A serine on a helix of the target, a family 2 glycosyl transferase from Phyllobacteriaceae, hydrogen-bonds to the backbone of the starting nanobody. The site around it combines helices with neighbouring loops and strands.

Target sequence: MELSVIVPSWGLTALLRSCLLQLEHALARTQLGKTCVVVVVDNGTAIPYLADDLAPPHVRIVRLDLRHSFSAACNRGARELAAARYLFLNNDVLLHPDALVEMLEIFRDHKVGICGTRLVLPDDTIQHCGVRFDAGERGPYHQDHGRRSAIVSRATTFPQAVTAAAMMIDHAAFNALNGFDETFPFGYEDVDLCLRARQLGIRIACGQRRDSLHLESTSDRRPDRHKASRKLFFERWRGRYTIDGDESG

Starting nanobody (VHH): QVQLVESGGGMVQPGGSLRLSCAASGFTLIESFMSWVRRAPGKGPEWVSTIIAFTDKAYYADSVKGRFTISRDNAKNTLYLQMNSLKPEDTALYYCARSLIFTLKLGEYDHWGQGTQVTVSS

Structure prediction before any mutation:
């Protein structure tokens, strides 16, 4: 298996169907063929997903008995089938059809272990194109958030972190990192993974050539869990990342 | 057979409103990404709006944001474009088009209607 795409999902069946349809077209543009698998992690949805309701593509469904953290759902999906690479994909991301080809080219051309992709909102503004770090209380933030995507450079970048909303990672890198840290209740687990990767010398890239759409589903908005994750993140990482923030915003 | 038939075009004064319809047959409308595309006289095609498959979320060209609204009626299998505050530059032949994925590449749309004419002039 060359690629396992892991889609953690809780409810929102219509949105998940749109995500998977878009993913099928993006996968078809790769030369991977039958060496790809899509693993939907049904994270305790009240009415379980059925594979026939999620076609196309045919998906492997891993059902969790109750709702778990994003980290736990992603790690469980990765254990379902070993692959040379994993793509973690949120159910509210519609990949540009050429986004996967771009990410695979970046792995080939730049010898990175982790690669993200530019995500835009429905109003054509950037949601994510890499994570930068400032010195103040903000710490990590999405570079160029809210700027029009058309005016921001399309050159591949090498940020310190990328979002797990759309993140491709080598098998060797994911195993060396022991996956996502499940002690994060909600949020910061992707930045934590990327900073741990950097400590091991694993390079991180973000593809900028194509705009993938992020619909910003809010199915897991738990502010108390976010505060706990933020506290854990700064206890672990404050003073231990490079300050590379952009003051122009 | 997949068919898309647009209607509701006509002549209107600047500042006026029109509602375009696109009757779909041969497929279930909600299962596709549906778009409006327009072609002004002597110009190439311009993407106007897309409604996302299986959702009510919509995406608009900057030139029409705040003035146009895309929607659909699933029971009637019909797509709509409500056009308000019309300007002379909105004069065009308006097409509805289908794609199986979200894309702004018009060559990736697999079915097109014949179009309905909108003319905005005093």

Every effect described here rests on a computed assessment of a modelled interface, so neither structures nor outcomes are measured. Numbering runs sequentially along each chain, without an antibody scheme. Each candidate is made from, and compared with, the best design so far, called the reference.

Problem: Do L104R and E108Y, both in CDR3, favour or disfavour binding?

Solution: They favour predicted binding, and the candidate becomes the reference. Binder L104 has no steady contact, whereas R104 forms a salt bridge with target D124, lies against D123 and D124, and hydrogen-bonds to the P122 backbone. Binder E108 loses its salt bridge to target R29, and Y108 only grazes H96 and D98. Arginine plausibly suits the acidic patch, but the changes come together and the pose shifts, so neither earns sole credit.

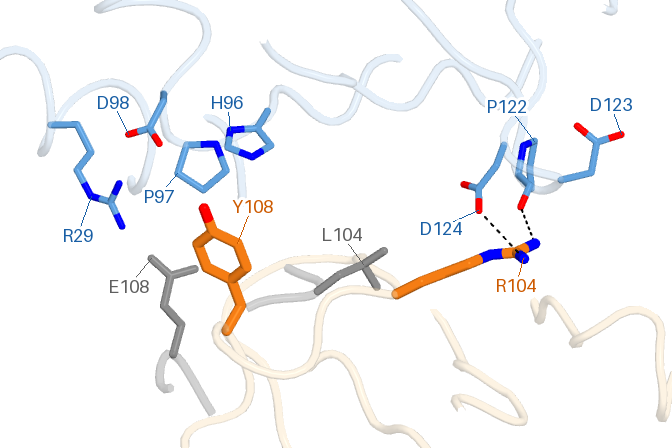
L104R and E108Y near target R29, H96, D98 and P122 to D124, with old side chains gray, new ones orange and target residues blue. In every panel, a dashed line is a polar contact in that particular model; the discussion ignores those that don't recur across predictions.

Problem: Do F33L in CDR1 and I52M in CDR2 weaken or tighten the interaction?

Solution: They greatly weaken the predicted interaction. Binder F33 rests on target L21 and L94, while binder I52 just brushes S18 and L94. The candidate has no reliable pose. Leucine may cover the hydrophobic patch less well than a ring, though methionine could also be responsible.

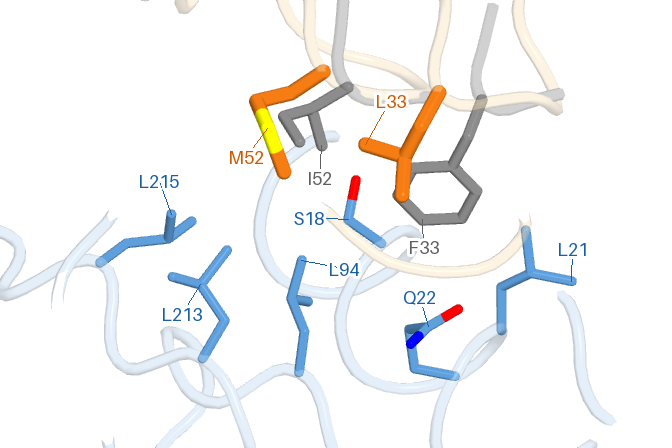
F33L and I52M with target S18, L21, Q22 and L94.

Problem: May I ask what F33W and F54D do to the binder's hold?

Solution: The expected hold is much reduced, and the binder cannot be placed with confidence. In the reference, F33 meets target L21 and L94, and F54 in CDR2 meets A14, R17 and L21. A larger ring may crowd the first patch, and a carboxylate may suit the second poorly, but the effects cannot be separated.

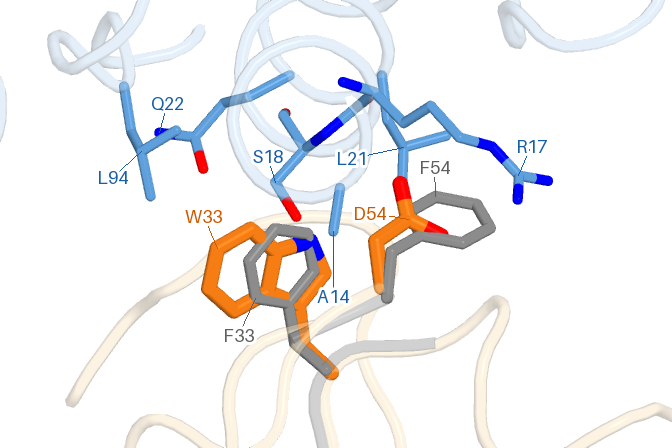
F33W and F54D laid onto the reference pose, near target A14, R17, L21 and L94.

Problem: How would T55W in CDR2 change engagement with the target?

Solution: It sharply weakens modelled engagement. Binder T55 sits against target A14, and with tryptophan no dependable pose emerges. The position may rely on something particular to threonine, which is both compact and polar.

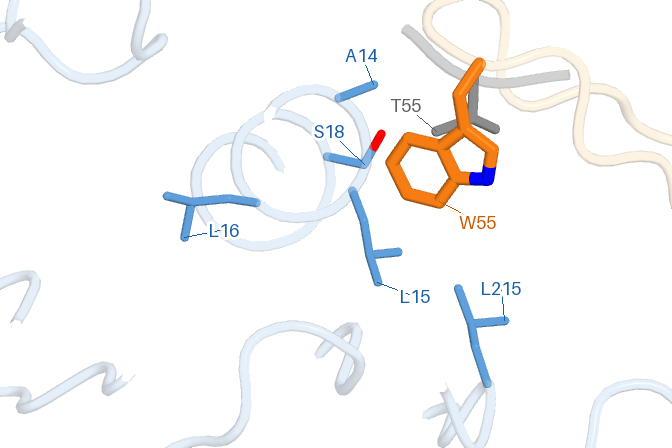
T55W laid onto the reference pose, near target A14, L15 and S18.

Problem: Is there any binding benefit from F54D with R104S?

Solution: None; the pair is a predicted liability. The binder takes a different pose, with D54 touching target L12 and A14 and hydrogen-bonding to the backbone of A14 and L15. The old ring's contacts with R17 and L21 are gone, and binder S104 merely skims target P122, with no bridge to D124. The new hydrogen bonds apparently fail to repay these losses.

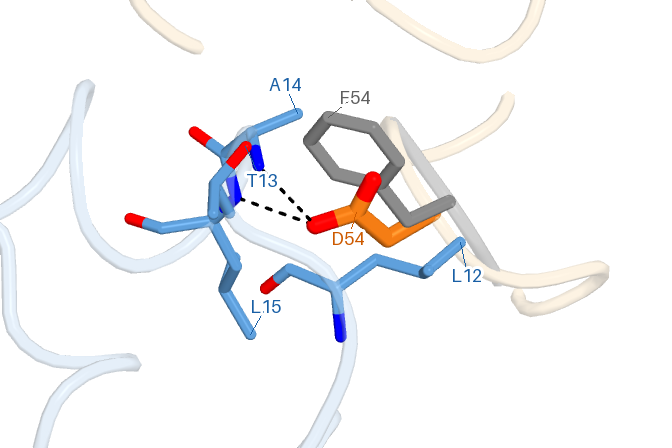
F54D near target L12 to L15, with the old binder laid onto the new pose.

Problem: Is binding worse or better with A53E in CDR2?

Solution: Far worse, by prediction. Binder A53 hydrogen-bonds through its backbone to target S18, and the glutamate candidate finds no convincing pose. A negative charge may be hard to accommodate so close to the helix.

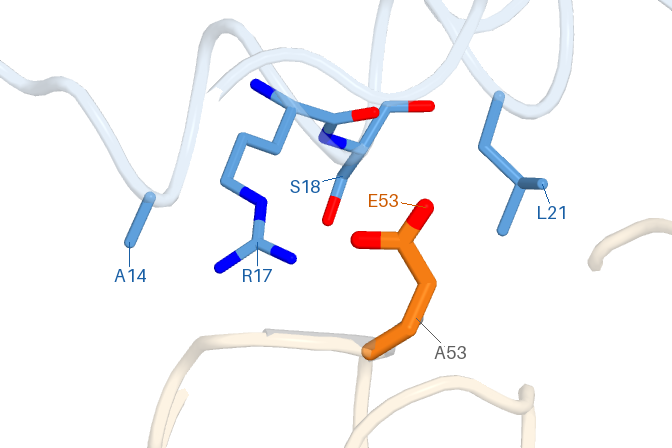
A53E laid onto the reference pose, near target R17, S18 and L21.

Problem: Does A53P favour or disfavour binding?

Solution: It favours computed binding and is carried forward. Binder P53 keeps the backbone hydrogen bond to target S18 and adds packing against L21, suggesting that its compact ring fits the helix surface. Elsewhere, binder F33 gains contact with target Q22 as I101 loses it, and binder K105 comes near the like-charged target R154.

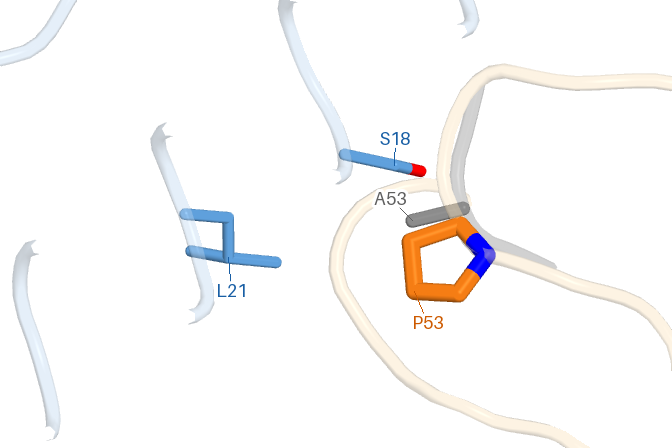
A53P with target S18 and L21.

Problem: Does P53M weaken or tighten the interaction?

Solution: It weakens the modelled interaction, so proline stays. Binder M53 still touches target L21 and leans on S18, but the backbone hydrogen bond to S18 disappears. Packing alone seems a poor substitute for that bond.

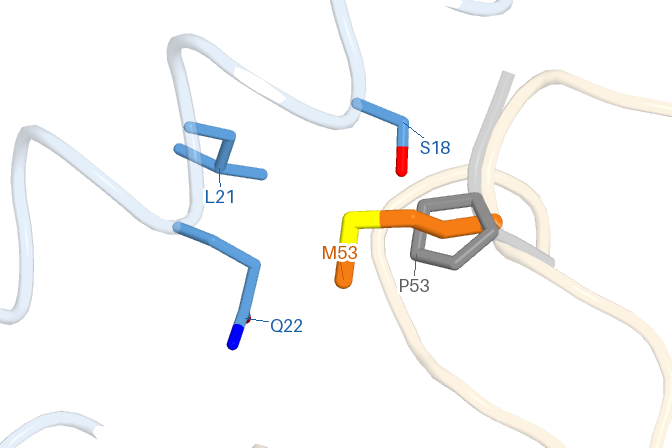
P53M with target S18, L21 and Q22.

Problem: May I ask how I52M with R104S affects the hold?

Solution: The predicted hold drops steeply, leaving no trustworthy pose. Binder I52 has only glancing contact with target S18 and L94, while R104 engages P122, D123 and D124. Losing the salt bridge is a plausible cost, but both changes also appear in earlier unfavourable pairs, and neither is tested alone.

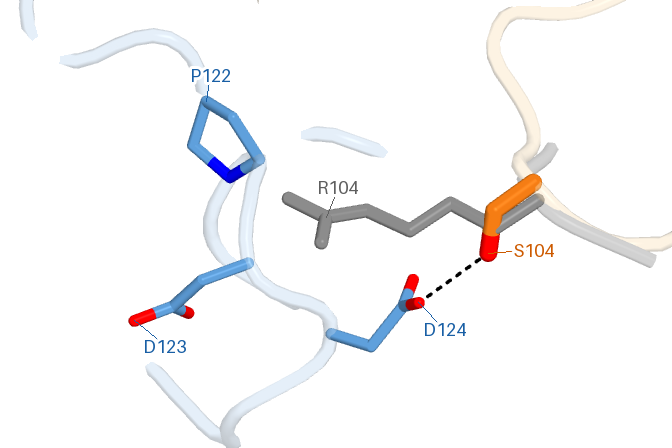
R104S with target P122, D123 and D124.

Problem: How would P53H change engagement?

Solution: It strengthens predicted engagement, giving a new reference. Like proline, binder H53 has the backbone bond to target S18 and contact with L21. It adds hydrogen bonds to S18 and Q22 and nestles against both. A flat ring bearing polar nitrogens appears well matched to a leucine flanked by polar neighbours.

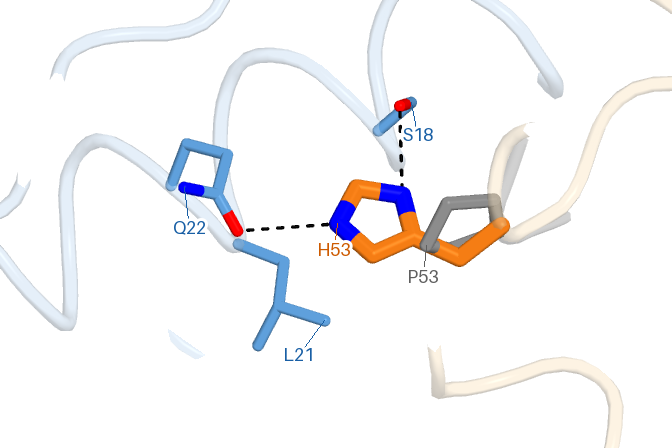
P53H with target S18, L21 and Q22.

Problem: Is there any binding benefit from Y59R in CDR2?

Solution: None; it is a large predicted liability. Binder Y59 lies against target P122 and L215. In a different pose, R59 forms a salt bridge with target D124 and hydrogen-bonds to the backbone of L121 and P122. These attractive contacts may come at the expense of aromatic packing, or compete with binder R104 for D124.

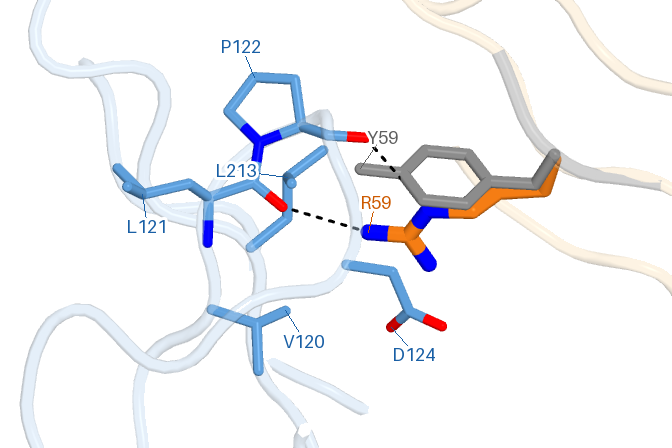
Y59R near target L121, P122 and D124, with the old binder laid onto the new pose.

Problem: Is binding worse or better with H53F and F54N?

Solution: Much worse in the prediction, with no credible pose. Phenylalanine cannot reproduce the side-chain hydrogen bonds from binder H53 to target S18 and Q22. Asparagine offers less nonpolar surface than binder F54 spreads over target R17, S18 and L21. Either loss could account for the result.

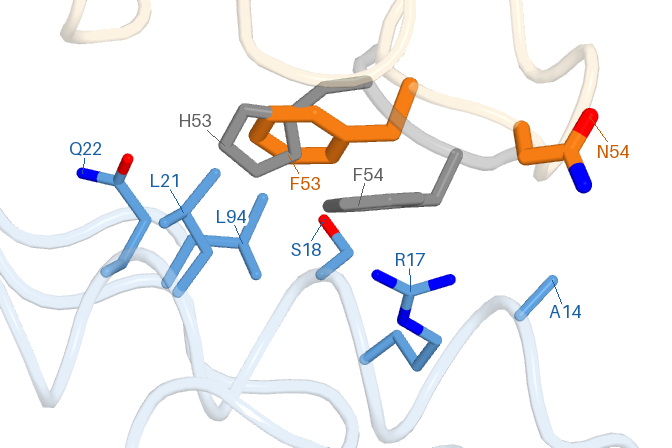
H53F and F54N laid onto the reference pose, near target R17, S18, L21 and Q22.

Problem: Do F54L and F102E favour or disfavour binding?

Solution: They strongly disfavour expected binding, and the binder's placement becomes uncertain. Two rings go at once: binder F54 on the target helix, and F102 in CDR3 against target P122 and L213. Glutamate probably suits that nonpolar pair badly, although the smaller leucine at 54 may contribute.

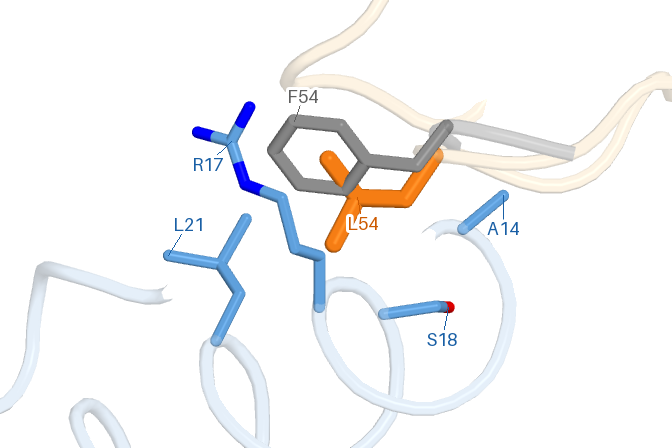
F54L laid onto the reference pose, near target R17, S18 and L21.

Problem: Does I101Y in CDR3 weaken or tighten the interaction?

Solution: It weakens the computed interaction. Both isoleucine and tyrosine rest against target H96 and P97, so the contacts do not explain the difference.

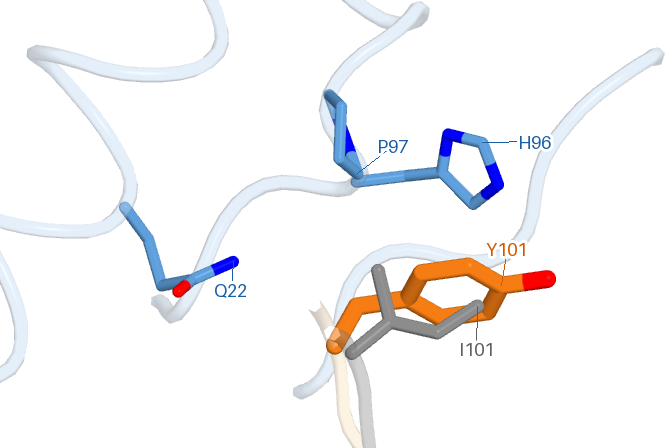
I101Y with target Q22, H96 and P97.

Problem: May I ask whether K57Q in CDR2 alters the hold?

Solution: The predicted hold is essentially unaffected, and the reference keeps lysine. Binder K57 lies along target L215, whereas Q57 hydrogen-bonds to S217. The exchange seems roughly even.

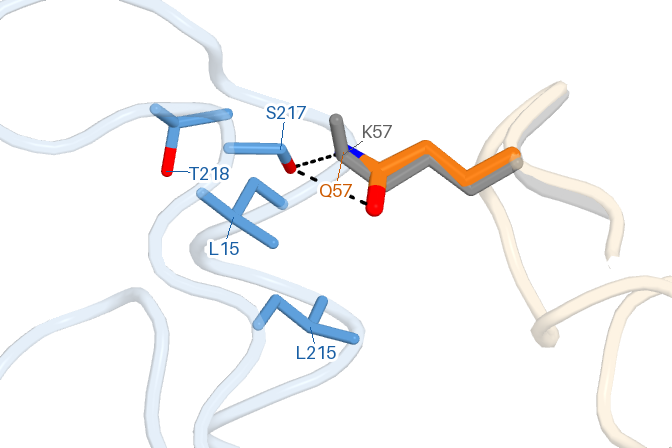
K57Q with target L15, L215, S217 and T218.

Problem: How would T55V change engagement?

Solution: It greatly weakens modelled engagement. Binder T55 touches target A14, yet the similarly sized valine yields no settled pose. Since tryptophan also fares badly, the threonine hydroxyl may matter, perhaps for loop shape, but the target contacts do not show why.

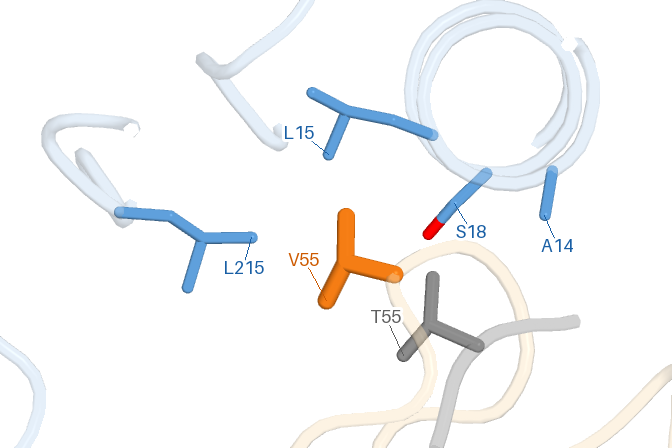
T55V laid onto the reference pose, near target A14, L15 and S18.

The best design overall carries A53H, L104R and E108Y. Its predicted binding is far better than that of the start, and its interface is modelled with moderate confidence.

Final sequence: QVQLVESGGGMVQPGGSLRLSCAASGFTLIESFMSWVRRAPGKGPEWVSTIIHFTDKAYYADSVKGRFTISRDNAKNTLYLQMNSLKPEDTALYYCARSLIFTRKLGYYDHWGQGTQVTVSS

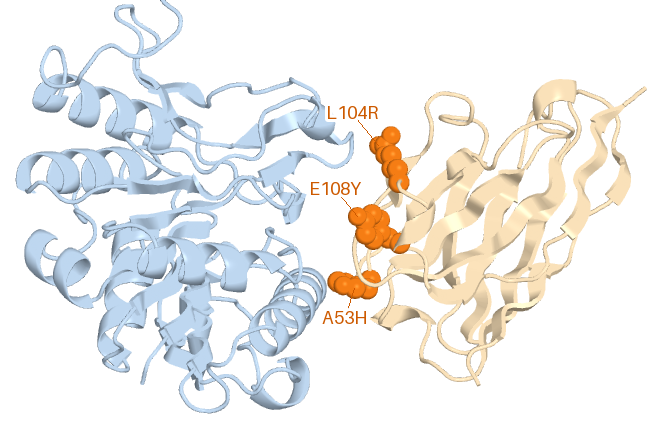
The final complex, with the target pale blue, the binder pale orange and the side chains that differ from the start as orange spheres.

The predictions favour a binder that covers both the target helix from A14 to Q22 and the stretch from P122 to D124. At the helix, they prefer histidine at binder position 53, where it combines packing with hydrogen bonds, and threonine at 55. The best design also keeps phenylalanines at 33 and 54, although these are only ever replaced in paired changes.

Across the rest of the site, the favoured binder sets Y59 and F102 against target P122 and nearby leucines, I101 against H96 and P97, and the positive R104 beside D124. The evidence for 102 and 104 likewise comes from pairs. Binder position 57 accepts lysine or glutamine.

The predictions argue against glutamate or methionine at 53, tryptophan or valine at 55, arginine at 59 and tyrosine at 101. They also discourage trading the interface's aromatic rings for charged side chains, even where new hydrogen bonds appear.